# Fitting a minibinder to a bacterial phosphoesterase

A tyrosine, with its broad ring and polar hydroxyl, sits in a loop of our target, a bacterial phosphoesterase. Nearby strands mix hydrophobic and charged side chains, and this is the surface offered to a 63-residue minibinder.

Target sequence: MIKVGLLSDTHAYWDDKYAEYFKDCDEIWHAGDIGSDLLAAKFEALKPFKAVYGNIDGQAIRLQYPKVAHFKVEDVNVMMTHIGGYPGRYNPEIRKELYDTRPNLFISGHSHILKVVFDRSLKCLHMNPGAAGKSGFHQVRTLLRFVIEGKDIKDLEVIELGNRAL

Starting binder: QDRILSLEMVVELDERRALLILRDKSGNGVYYVILFEGSAAELELETSDIEKVVEFVREKVFR

Predicted starting complex, target first:
């Protein structure tokens, strides 16, 4: 089984709690808007790291990570992209690729809205981990952790980080 | 004040709103029902009583 730590939208804010809560994970996945190559380097030094770039990411990050990532973990096919939308409202720019690929797990960020929804037509679990950084108008910082075992995606945990705004 | 919460259930209300039913892993047995609407999250119910959670969800979904 593979333990995954998933986050998004760090916006150049490093929090030692990312390392703390992901220390027992096998891999870290970042759904984009990393914010700086320094942050990317910190994640790379911690664990095997999979990421996509987001709309705020500069050239260094865009050269290092793809816009859309496709990968397989055990029997789970994953598609990850920053501006992906959600079931019923997928981003038109990636919708054809999504339907052609038909992943088991589709991950996006960008909206800063925590979402976990099963798309019955694609037989695909959609996740958005919400925002982990301090930037934006959202009230809650979140991380996700979960387990992949064979074809199963299980033991999903929401880590609600404390109040970012005093 | 960080919390590690098991996601027990997601209830989609419509395109913009969902209820997340979360449980504290610390063993205190408390359920949190959080309404997500757009970029906002609002605590709707905090209880150790699973029957209150079930009733709240039913009223929100089937009323």

Every structure and binding effect described here is a computed prediction rather than a measurement. Each step mutates the parent sequence, meaning the best binder so far, and only a predicted gain is carried forward. The starting binder has no reliable placement on the target.

## The binder's strands and loops

Step 1. F36, on the binder's third strand, has no known partner yet. What does F36→L do?

Result: Predicted binding is essentially unchanged, so F36 stays. The placement remains uncertain, which leaves no contacts to compare.

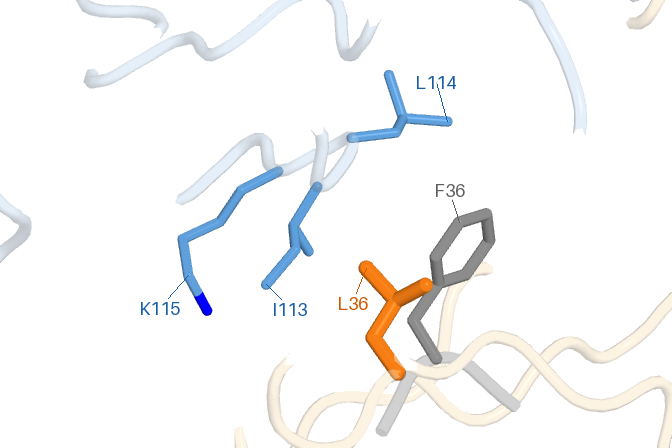
F36→L near target I113, L114 and K115, with the old side chain gray, the new one orange and target residues blue. Each close-up shows one of several predicted models, with close polar atoms joined by dashes; the text goes by what most predictions agree on, which may be fewer bonds.

Step 2. How does K25→A + G38→V fare, at two loop positions without defined contacts?

Result: A predicted loss. The binder is still unplaced, and the effects of removing a charge and stiffening a loop cannot be separated.

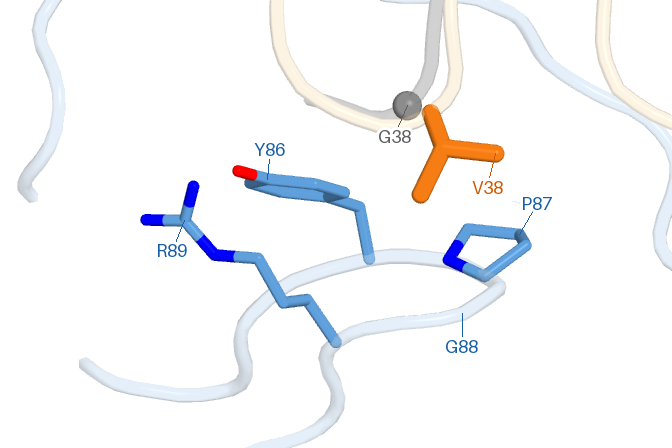
G38→V near target Y86, P87, G88 and R89, with the old binder overlaid on the new pose.

Step 3. Binder loop residue D2 also lacks an assigned partner. What follows from D2→W?

Result: Trading the small acid for a bulky ring brings a predicted loss, with no dependable structure to explain it.

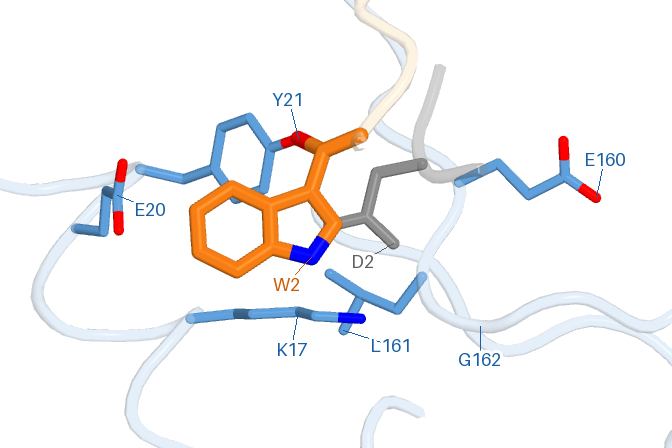
D2→W beside target K17, Y21, L161 and G162.

Step 4. What about R3→D + L5→A, on the binder's first strand, where contacts are likewise unknown?

Result: The pair gives a predicted loss and no settled placement. The reversed charge, the shorter side chain or both could be responsible.

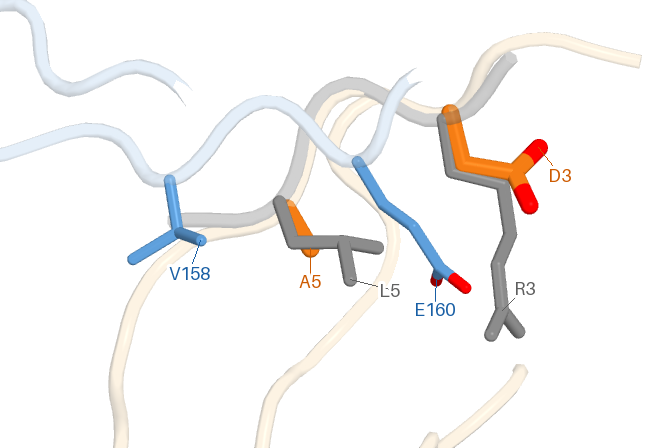
R3→D + L5→A near target V158 and E160.

Step 5. Further along that strand, L7 has no established contact. How does L7→E turn out?

Result: This is a predicted loss. Charge may be unwelcome here, but the complex is too uncertain to show why.

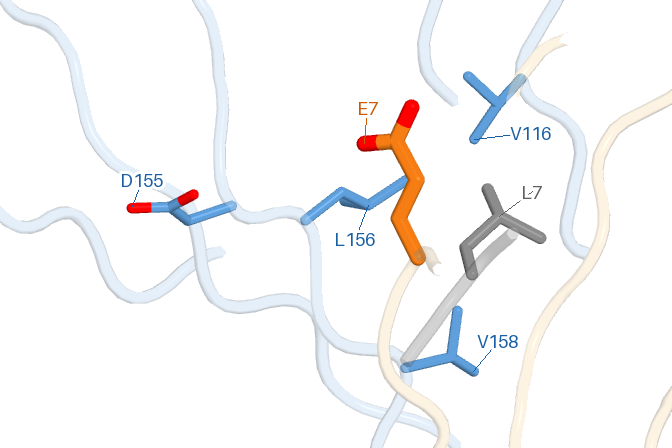
L7→E near target V116, D155, L156 and V158.

Step 6. S39 sits in a binder loop, its partners undetermined. What does S39→D bring?

Result: A predicted gain, and D39 enters the parent sequence. The binder now adopts a credible position, with D39 resting against target Y86 and hydrogen bonding to it. A carboxylate is a good acceptor for a tyrosine hydroxyl, which may help anchor the loop.

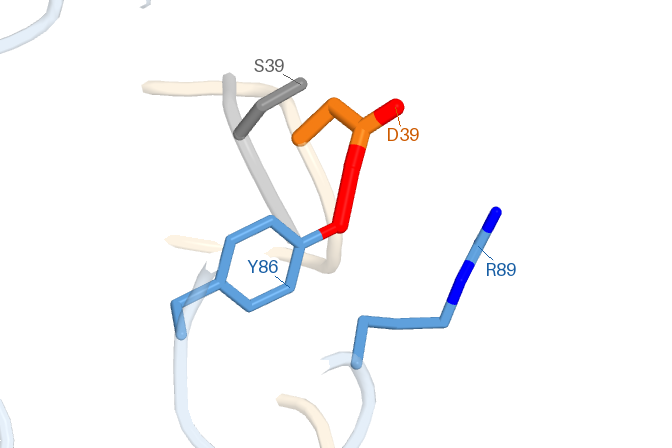
S39→D beside target Y86 and R89, with the old binder overlaid on the new pose.

## Along the binder's first strand

Step 7. Binder R3 lies against target E160, joined by a backbone hydrogen bond and a salt bridge. What happens with R3→P?

Result: The predicted loss is large, and the binder's placement becomes unreliable. Proline has neither a backbone NH nor a positive charge, so it probably undermines both strand pairing and charge pairing.

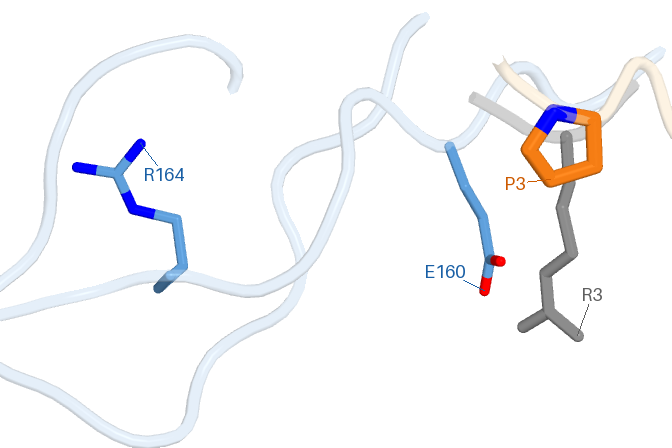
R3→P near target E160 and R164.

Step 8. Binder E12 touches target F118, hydrogen bonds to its backbone and forms a salt bridge with target R120. How does E12→M compare?

Result: It yields a predicted gain and is kept. M12 gives up the polar links and nestles against target V117 and F118. This patch seems better served by a flexible hydrophobic chain than by a charge that must shed water.

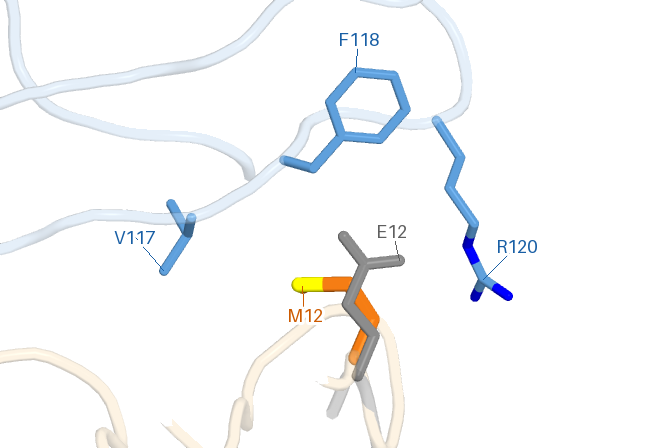
E12→M beside target V117, F118 and R120.

Step 9. Binder L5 pairs its backbone with target V158 and leans on target E160. What comes of L5→E?

Result: A large predicted loss follows, leaving no trustworthy arrangement of the chains. Repulsion between the new acid and target E160 is a likely cause.

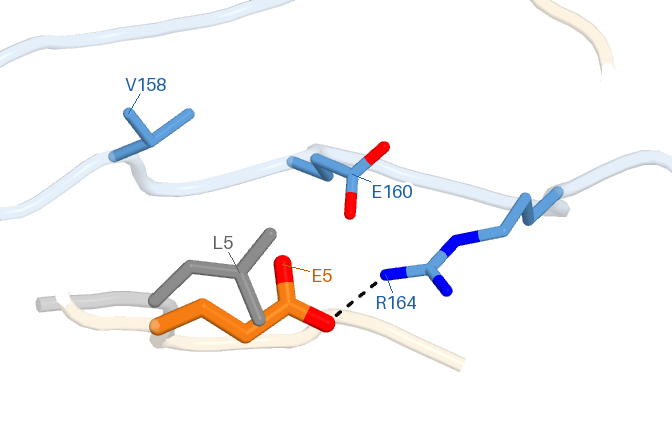
L5→E near target V158, E160 and R164.

Step 10. Return to binder R3, with its backbone bond and salt bridge to target E160. What does R3→H do?

Result: Histidine brings a predicted loss. The backbone bond survives, but the packing and salt bridge go, presumably because histidine is shorter and mostly neutral.

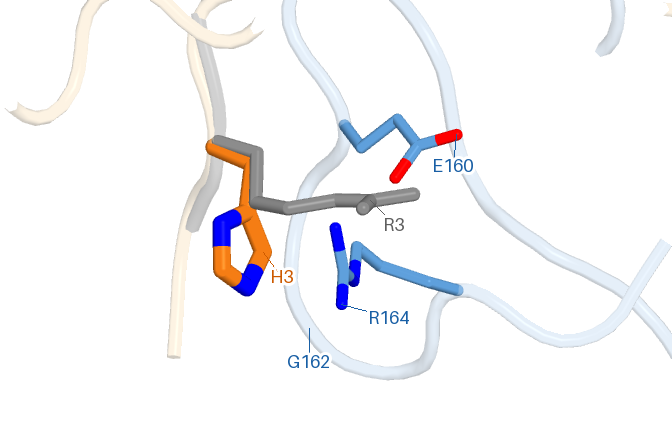
R3→H near target E160, G162 and R164.

Step 11. Binder E8 makes no lasting contact with the target. Does E8→Q matter?

Result: It does, with a predicted gain that puts Q8 in the parent sequence. Glutamine finds no steady partner either, so the contacts do not explain the improvement.

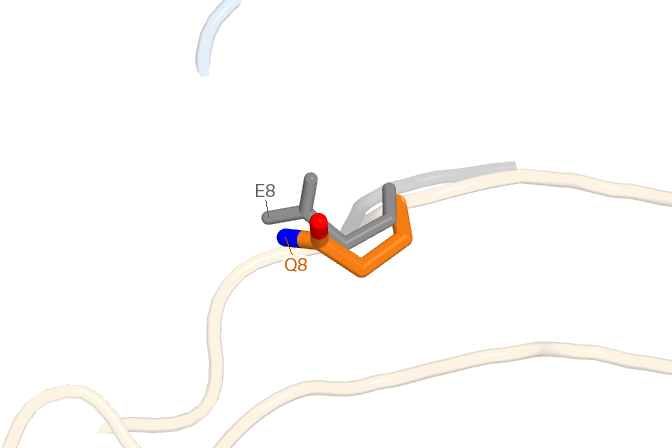
E8→Q, with no target residue close enough to draw.

## The sheet face and its rim

Step 12. On the binder's second strand, L20 rests on target V116. What is the effect of L20→P?

Result: A large predicted loss. P20 no longer holds a target contact, binder M12 loses target V117, and binder L22 loses target V158, although binder A18 now reaches target V117. Such scattered changes suggest that proline distorts the sheet.

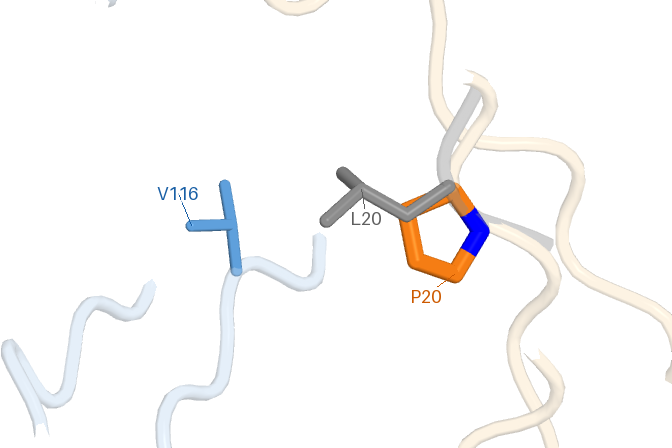
L20→P beside target V116.

Step 13. Binder D2 fits among target K17, Y21 and L161, with a salt bridge to K17 and hydrogen bonds to Y21 and the backbone of target G162. Binder F36 covers target L114, K115, V116 and V117. How does D2→E + F36→A fare?

Result: Together they cause a large predicted loss, and the binder cannot be placed reliably. A longer acid may misalign the polar network, while alanine removes a broad packing surface, but neither effect is isolated.

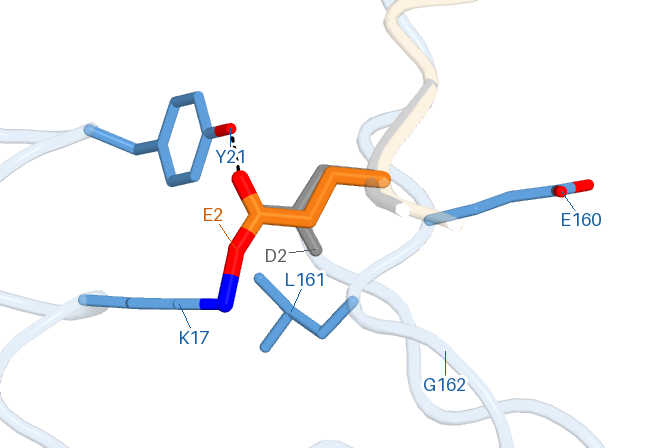
D2→E near target K17, Y21, L161 and G162.

Step 14. What if R3→K replaces the arginine that pairs with target E160?

Result: Predicted binding holds about level, and the parent sequence retains R3. Lysine preserves the backbone bond, packing and salt bridge, though binder L5 slips off target E160. Either long, positive side chain appears adequate.

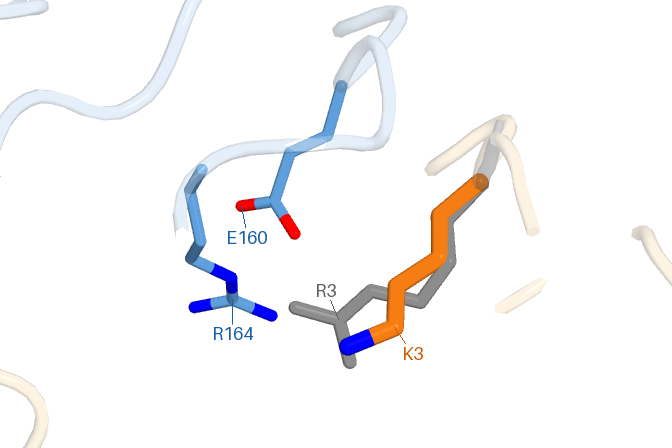
R3→K near target E160 and R164.

Step 15. Binder M12 touches target V117 and F118, while L22, on the binder's second strand, meets target V158. What does M12→W + L22→F produce?

Result: The outcome is a large predicted loss. Both rings keep the old partners, and W12 also reaches target R120, so the contacts offer no clear explanation. Crowding at either position is possible.

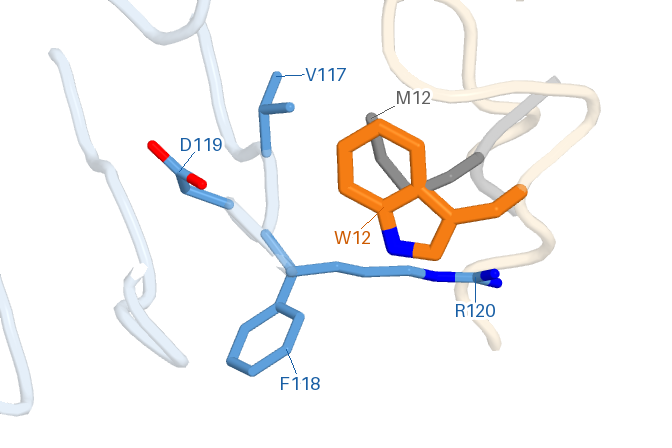
M12→W beside target V117, F118, D119 and R120.

Step 16. R3→N puts a neutral amide where arginine forms its salt bridge with target E160. How does that compare?

Result: It registers a predicted loss. N3 keeps the backbone pairing and makes a further hydrogen bond to target E160, but the salt bridge is gone. Alongside histidine and lysine, this suggests that charge and reach matter here.

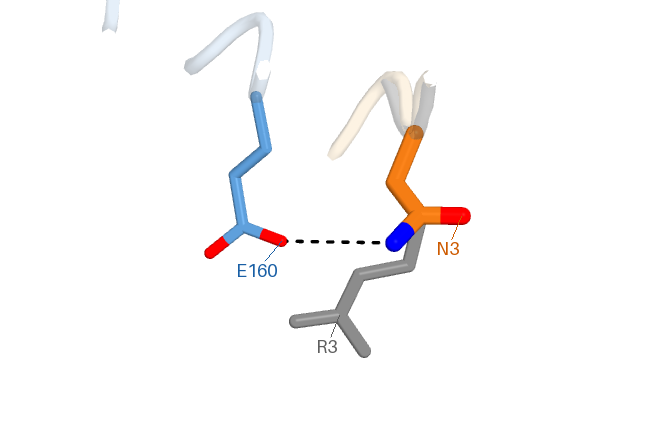
R3→N beside target E160.

Step 17. The ring of binder F36 spans target L114 through V117. What happens with F36→E?

Result: A predicted loss. E36 forms a salt bridge with target K115 but touches only that residue, and binder L22 parts from target V158. The ion pair apparently cannot replace broad hydrophobic coverage.

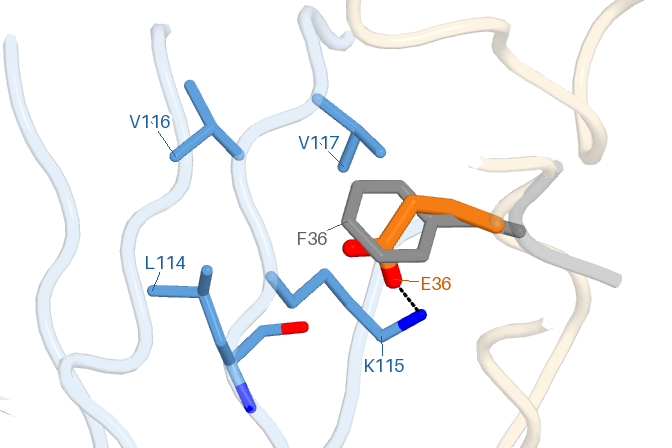
F36→E near target L114, K115, V116 and V117.

Step 18. On the binder's first strand, L5 bonds to the backbone of target V158 and touches target E160, while V10 meets target V116. What does L5→F + V10→I do?

Result: The pair earns a predicted gain, and both mutations are kept. F5 retains the old contacts and also lies against target V158, while I10 stays on target V116. Binder I4 picks up target I159, and target V117 exchanges binder M12 for A18. Modestly larger hydrophobic groups may fill the interface better, though neither mutation can be credited alone.

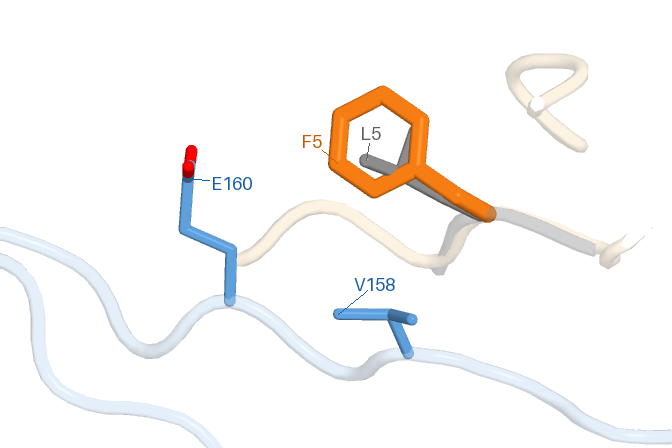
L5→F beside target V158 and E160.

## The whole interface

The best design carries L5→F + E8→Q + V10→I + E12→M + S39→D. It shows a large predicted gain over the start, and its interface is modelled with confidence.

Final binder: QDRIFSLQMIVMLDERRALLILRDKSGNGVYYVILFEGDAAELELETSDIEKVVEFVREKVFR

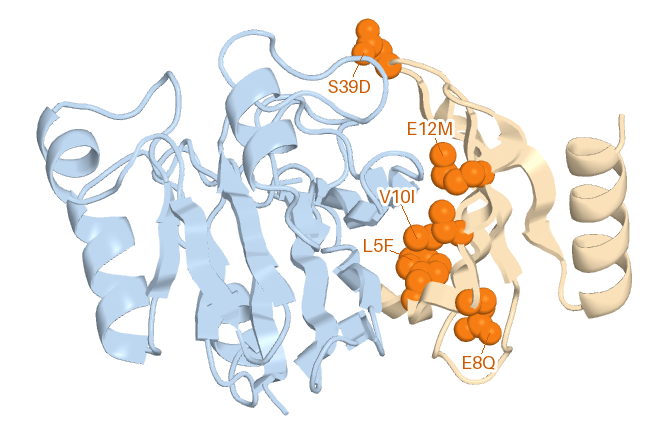
The final complex, with the target pale blue, the binder pale orange and side chains that differ from the start as orange spheres.

The predictions favor a binder that pairs a strand with the target's, joining the backbones of binder positions 3, 5 and 7 to target E160, V158 and L156. Position 3 does best with a long, positive side chain, either arginine or lysine.

Beside this pairing, the favored face is hydrophobic. Binder F5 and L22 cover target V158, binder I10 and L20 meet target V116, binder M12 reaches target F118, and binder F36 spans target L114 through V117.

Short acids occupy the rim of the modelled interface. Binder D2 engages target K17 and Y21, while binder D39 bonds to target Y86 and, in the final model, forms a salt bridge with target R89. Binder K25 adds an ion pair with target E157.

The predictions argue against proline at strand positions 3 and 20, acids at 5, 7, 12 and 36, losing the positive charge at 3, and placing bulky rings at 12 and 22 together.